# A minibinder against a type I restriction enzyme R protein domain

The starting design is an 86-residue minibinder that lays its first strand alongside a strand of the target and rests its second helix across a largely hydrophobic surface. The target is a bacterial type I restriction enzyme R protein N-terminal domain-containing protein. Every structure and binding outcome here is predicted, and none is measured.

Target sequence: MPTEADARIVIDQLLREAGRDITNKAQVSTEEPAADGRADYLLKNSRAQPLAVIEAKRFAVDPYSAKEQAKAYAVSLGVPFVLLSNGQEHYF

Starting binder: RITFEENNLKIKGGILLIVAKEDILFIFKFLAVIAKSTVKKEDKEEYFKEAIDIADIILKQYYKGDKKKLKKKIKKLIKKILGLPQ

Predicted complex (target, then binder):
Amino acid sequence: MPTEADARIVIDQLLREAGRDITNKAQVSTEEPAADGRADYLLKNSRAQPLAVIEAKRFAVDPYSAKEQAKAYAVSLGVPFVLLSNGQEHYF
Amino acid sequence: RITFEENNLKIKGGILLIVAKEDILFIFKFLAVIAKSTVKKEDKEEYFKEAIDIADIILKQYYKGDKKKLKKKIKKLIKKILGLPQ
Repeated sequence: MPTEADARIVIDQLLREAGRDITNKAQVSTEEPAADGRADYLLKNSRAQPLAVIEAKRFAVDPYSAKEQAKAYAVSLGVPFVLLSNGQEHYF
Repeated sequence: RITFEENNLKIKGGILLIVAKEDILFIFKFLAVIAKSTVKKEDKEEYFKEAIDIADIILKQYYKGDKKKLKKKIKKLIKKILGLPQ
């Protein structure tokens, strides 16, 4: 069964294909402190400012269940875009 | 599959958020990359139409430049990634 780690492998590949270097903290931050927790991914713009939050769940979990948590992180970080994903289903 | 919701969050505090051309292009590239892997070939035209509707909303809310010009670039980008006719 896919796990949350497997979903992150898929998300990492999608980000790389879209042109992001996930090892470059000026482009992508992982486990970024926000609100009462940590956002799984924070995507940054070309000026290294917050652009989007990604919340990753296990394949078996409906990623929409993280909607309220992700919205709280987005408000805390000041980003306009949120992606909820389990690696196969995605909400934007 | 990929589902769009109109999740246009604004920064609290009354300052209108502006998003640069390059960042909007990245967002639609990323969404198109996701759709390439998750949307069935026969459904990609419908996805394209939905994505362009979302692009209109995002451009109206966040982009201050020439929206028609950027929308054209977004259309080309999505079609190229999804393998749709130009």

Binder R1, T3 and E5 make backbone hydrogen bonds along target Q88, H90 and F92. The second helix reaches from target L14 and A18 to L51 and F92, while a loop and the third helix meet target P80 and F81. Each mutant makes one substitution in the running best, initially the starting design, and is compared with it.

## The helices and the first strand

Problem: What does S37G, in the binder's second helix, do to predicted binding?

Solution: It stays about the same, and the substitution is not kept. The serine only grazes target L14, and glycine makes no lasting contact, so there seems little to lose. Elsewhere, binder L9 picks up target V75.

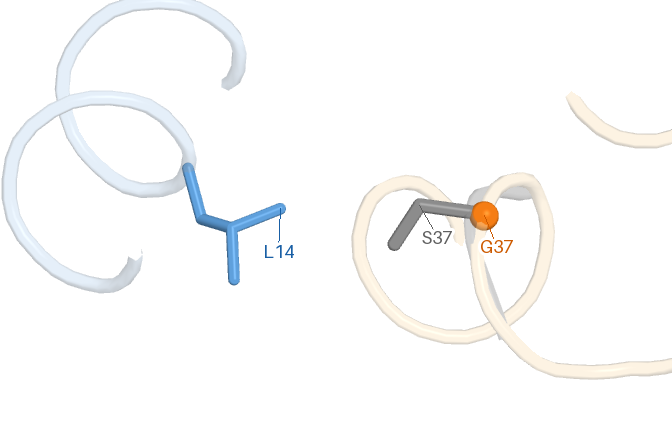
S37G beside target L14, with the old side chain gray, the new one orange and target residues blue, as in all close-ups. Only one of the repeated predictions is pictured each time, with dashes for its possible hydrogen bonds; the description keeps to bonds found in a majority of the models.

Problem: How does I58V, in the binder's third helix, compare?

Solution: Predicted affinity is essentially unchanged, so I58 stays. Both residues rest against target F81, suggesting that this contact can spare isoleucine's extra carbon.

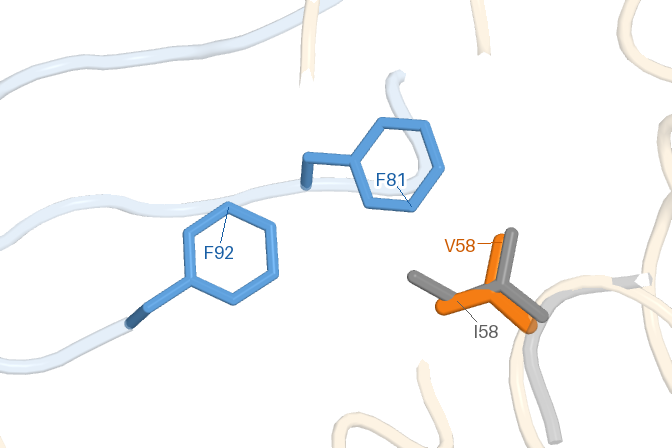
I58V with target F81 and F92.

Problem: What follows from N7L in the binder's first helix?

Solution: Predicted binding holds level, and the starting design remains the running best. The asparagine has no stable partner here, whereas leucine lies against target K67, K71 and V82. Added contact need not bring a gain, perhaps because leucine offers nothing to the lysines' charged tips.

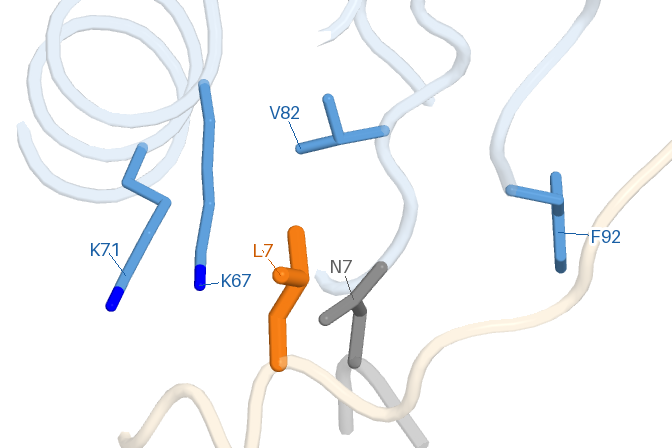
N7L with target K67, K71, V82 and F92.

Problem: What is the effect of T3I in the binder's first strand?

Solution: Predicted affinity is higher, and this mutant becomes the running best. Both residues form backbone hydrogen bonds with target H90 and F92 and lean on Y91. The contacts alone do not explain the gain, but isoleucine keeps the branched shape that suits a strand and may offer the aromatic ring a better nonpolar surface.

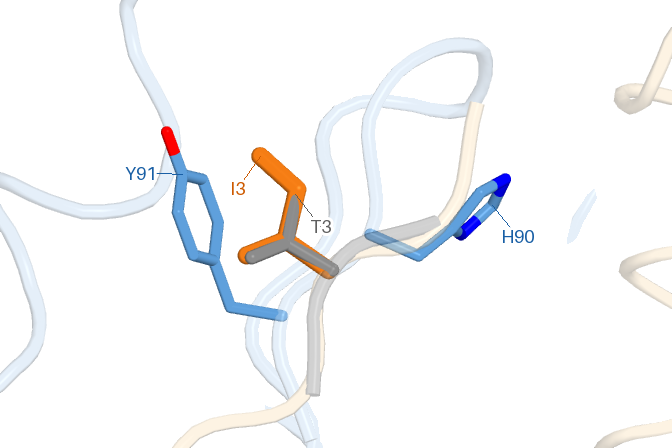
T3I with target H90 and Y91.

## The hydrophobic face from target L14 to F92

Problem: How does the binder respond to I34A in its second helix?

Solution: Predicted binding is weaker, so I34 is retained. Isoleucine spans target L14, L83 and H90, while alanine reaches only L14. Binder F30 also loses target I54, and binder V33 loses target A18, suggesting that the larger side chain helps seat the helix.

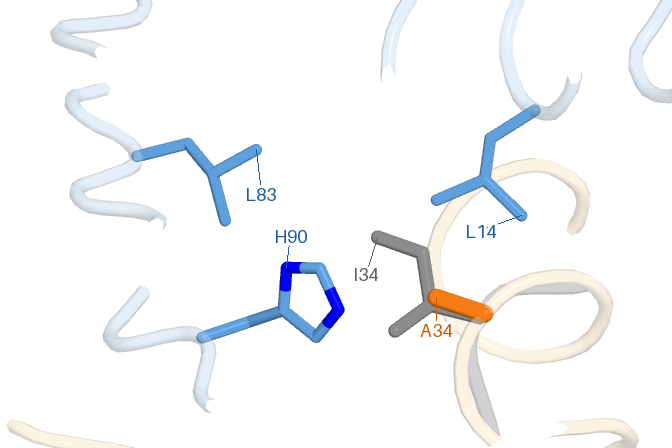
I34A with target L14, L83 and H90.

Problem: What happens with L31V, in the same helix?

Solution: The mutant has lower predicted affinity and is set aside. Valine still touches target F92, as leucine does, so the list of partners gives no explanation. Its shorter reach may loosen the fit, and valine is generally less suited to helices.

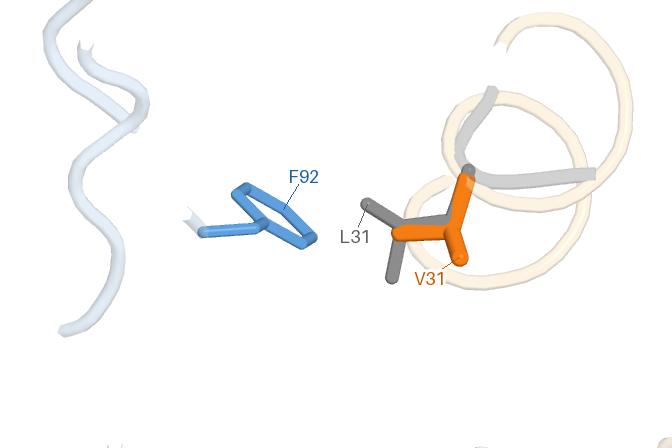
L31V with target F92.

Problem: Where does F4S, in the binder's first strand, leave predicted affinity?

Solution: It is far lower, and F4 stays. The phenylalanine sits against target F92, but with serine the complex cannot be modelled confidently, so no new contacts can be described. A small polar side chain plausibly removes hydrophobic support for the paired strands.

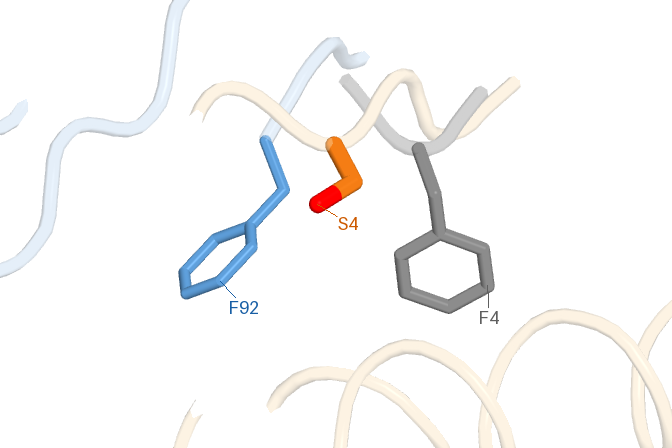
F4S with target F92.

Problem: What does F30E, in the middle of the binder's second helix, change?

Solution: Predicted binding is weaker, and the substitution is dropped. Phenylalanine fills a hydrophobic patch formed by target L14, L15, A18, I54 and L83. Glutamate keeps only A18 of these and forms a salt bridge with target R20. Binder F26 loses target A18 and L43, and binder I27 loses target L51. The charge pair and some new packing by binder L9 and V19 apparently cannot repay those losses.

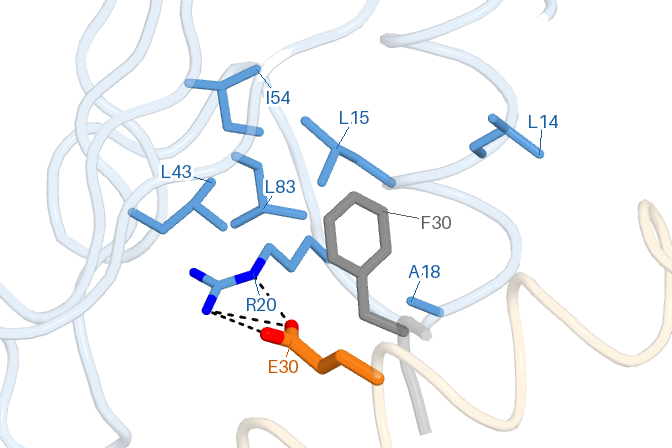
F30E with target L14, L15, A18, R20, L43, I54 and L83.

## Around target P80 and F81

Problem: How does V19T, in the loop before the binder's second helix, fare?

Solution: Predicted affinity is lower, so the running best stands. Valine lies against target F81, while threonine, similar in shape but bearing a hydroxyl, holds no consistent contact. Neighbors shift too: binder L17 leaves target P80 and binder D23 leaves target L51, although binder I18 gains L51. The site appears to prefer a nonpolar side chain.

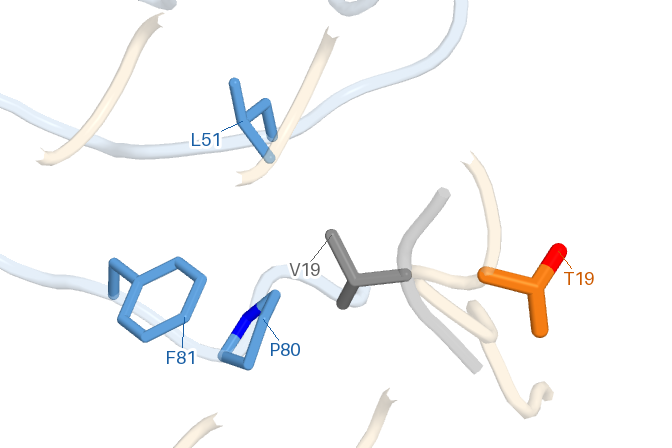
V19T with target L51, P80 and F81.

Problem: What does N7E do in the binder's first helix?

Solution: Predicted binding is much stronger, and the running best now carries T3I and N7E. In the T3I design, the asparagine hydrogen-bonds to the backbone of target P80. Glutamate instead forms a salt bridge with target K67. Since leucine touched that lysine without benefit, albeit before T3I, complementary charge is the likely advantage.

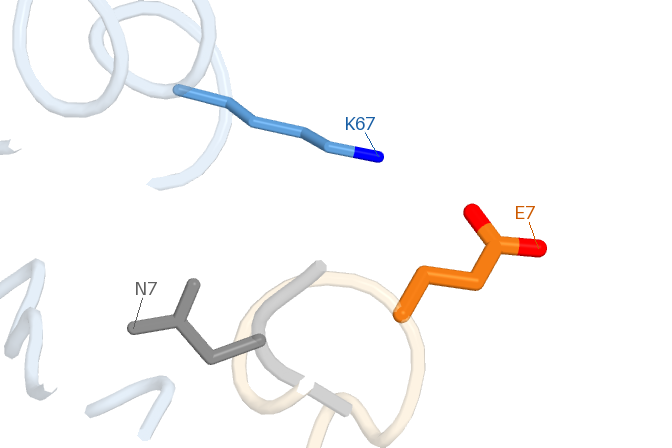
N7E with target K67, the old binder laid onto the new pose.

Problem: What is the outcome of L17Q, in the binder's loop?

Solution: Predicted affinity is much lower, and L17 is kept. Glutamine preserves leucine's contact with target P80 and adds a hydrogen bond to the backbone of target G78. Binder E7 also gains a salt bridge with target K71, while binder I34 loses target L83. These changes hardly account for so large a drop, though a polar amide may cover the proline ring less favorably.

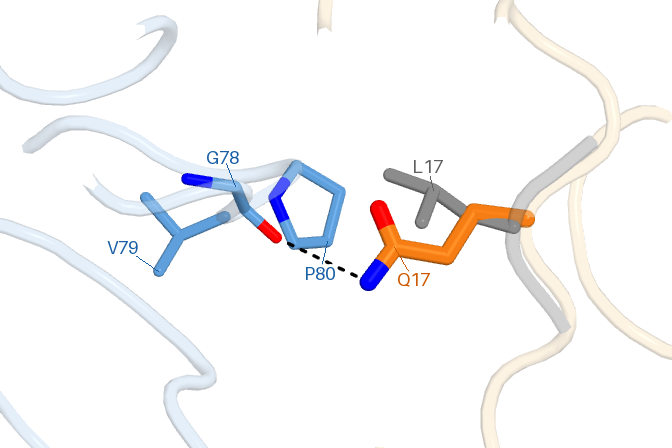
L17Q with target G78, V79 and P80.

Problem: How does Y62T, in the binder's third helix, affect the design?

Solution: The result is weaker predicted binding, so Y62 remains. Its ring covers target P80 and F81, whereas threonine keeps hold of neither, probably because it is too short. Binder I34 gains target L14, apparently too little to compensate.

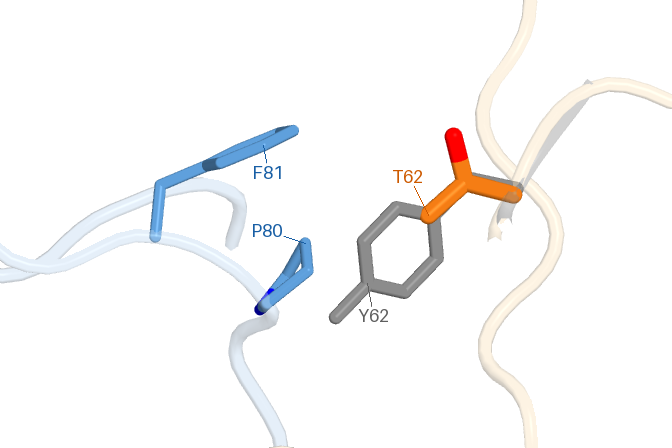
Y62T with target P80 and F81.

Problem: What comes of V19K in the binder's loop?

Solution: Far weaker predicted binding rules this mutant out. Like threonine, lysine loses valine's contact with target F81 and finds no regular partner, although binder D23 gains a hydrogen bond to target N45. Both substitutions point to a preference for hydrophobic character, with a charge seemingly the costlier departure.

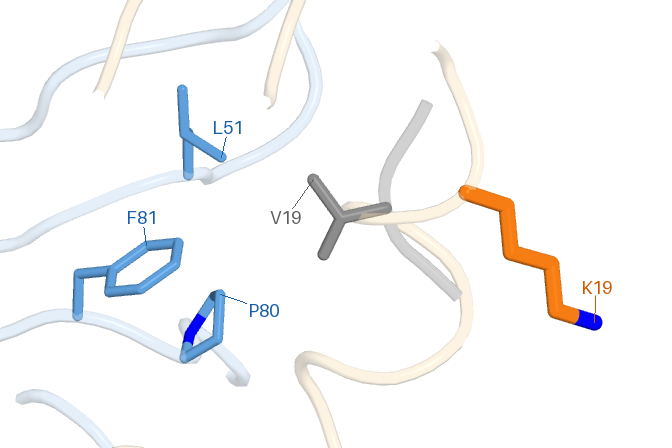
V19K with target L51, P80 and F81.

## Near target F92

Problem: What does N8H, in the binder's first helix, do to predicted affinity?

Solution: It is far lower, and the substitution is not carried forward. Asparagine only brushes target K67, K71 and P80, and histidine just as lightly brushes P80, F81 and F92. Such faint contacts leave the size of the loss unexplained. A rigid polar ring may fit poorly beside these nonpolar residues.

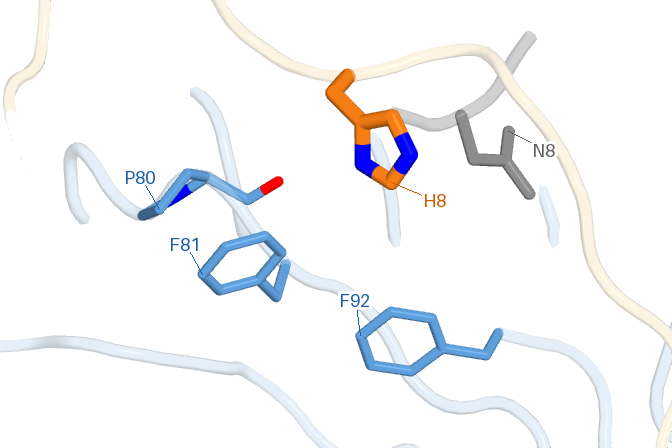
N8H with target P80, F81 and F92, the old binder laid onto the new pose.

Problem: How does L31A, in the binder's second helix, turn out?

Solution: Predicted binding is much weaker, so L31 stays. Alanine still touches target F92, but binder F4 loses that ring and binder Y62 loses target F81. New contacts elsewhere, including binder E7 with target K71, do not rescue it. Together with L31V, this suggests that leucine's bulk supports the surrounding aromatic cluster.

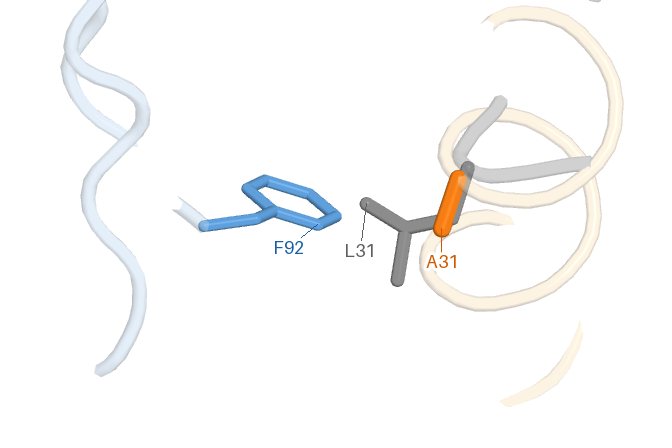
L31A with target F92.

Problem: What results from N8L in the binder's first helix?

Solution: Predicted affinity is higher, making this mutant the running best. Where asparagine barely meets the target, leucine nestles against target V82, L84, Y91 and F92. Binder I11 gains target A74, and binder E7 adds a salt bridge with target K71, though it also approaches the like-charged target E68. Given histidine's result, the gain probably reflects nonpolar fit more than size alone.

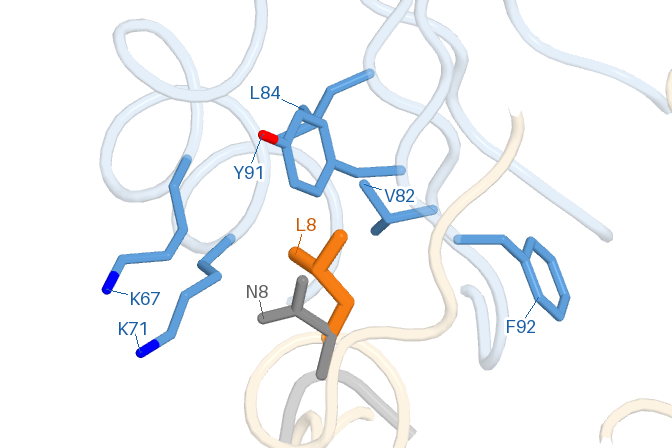
N8L with target K67, K71, V82, L84, Y91 and F92.

## What this target wants

The best design overall combines T3I, N7E and N8L. Its predicted binding is far stronger than the starting design's, and its interface is modelled with confidence.

Final binder: RIIFEEELLKIKGGILLIVAKEDILFIFKFLAVIAKSTVKKEDKEEYFKEAIDIADIILKQYYKGDKKKLKKKIKKLIKKILGLPQ

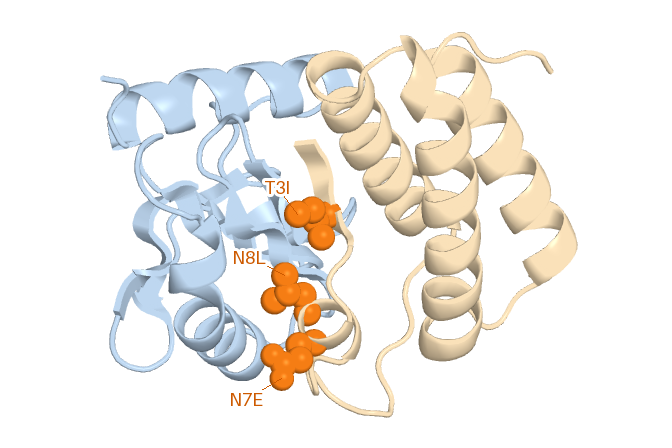
The final complex, with the target pale blue, the binder pale orange and the side chains that differ from the start as orange spheres.

The predictions favor a strand paired with target H90 and F92, carrying isoleucine at binder position 3 against target Y91. Around target F92, they favor an aromatic side chain at binder position 4 and leucines at 8 and 31. The second helix does best with large hydrophobic residues, F30 and I34, over target L14 and L83. Target P80 and F81 are best covered by binder L17, V19 and Y62. An acidic side chain is favored at binder position 7, beside target K67 and K71, while positions 37 and 58 tolerate the small trims tried.

The predictions disfavor shrinking binder positions 4, 31, 34 and 62, placing histidine at 8, and putting polar or charged groups at 17, 19 and 30. Even a new hydrogen bond or salt bridge is predicted to be a poor trade where it costs a well-fitted hydrophobic side chain.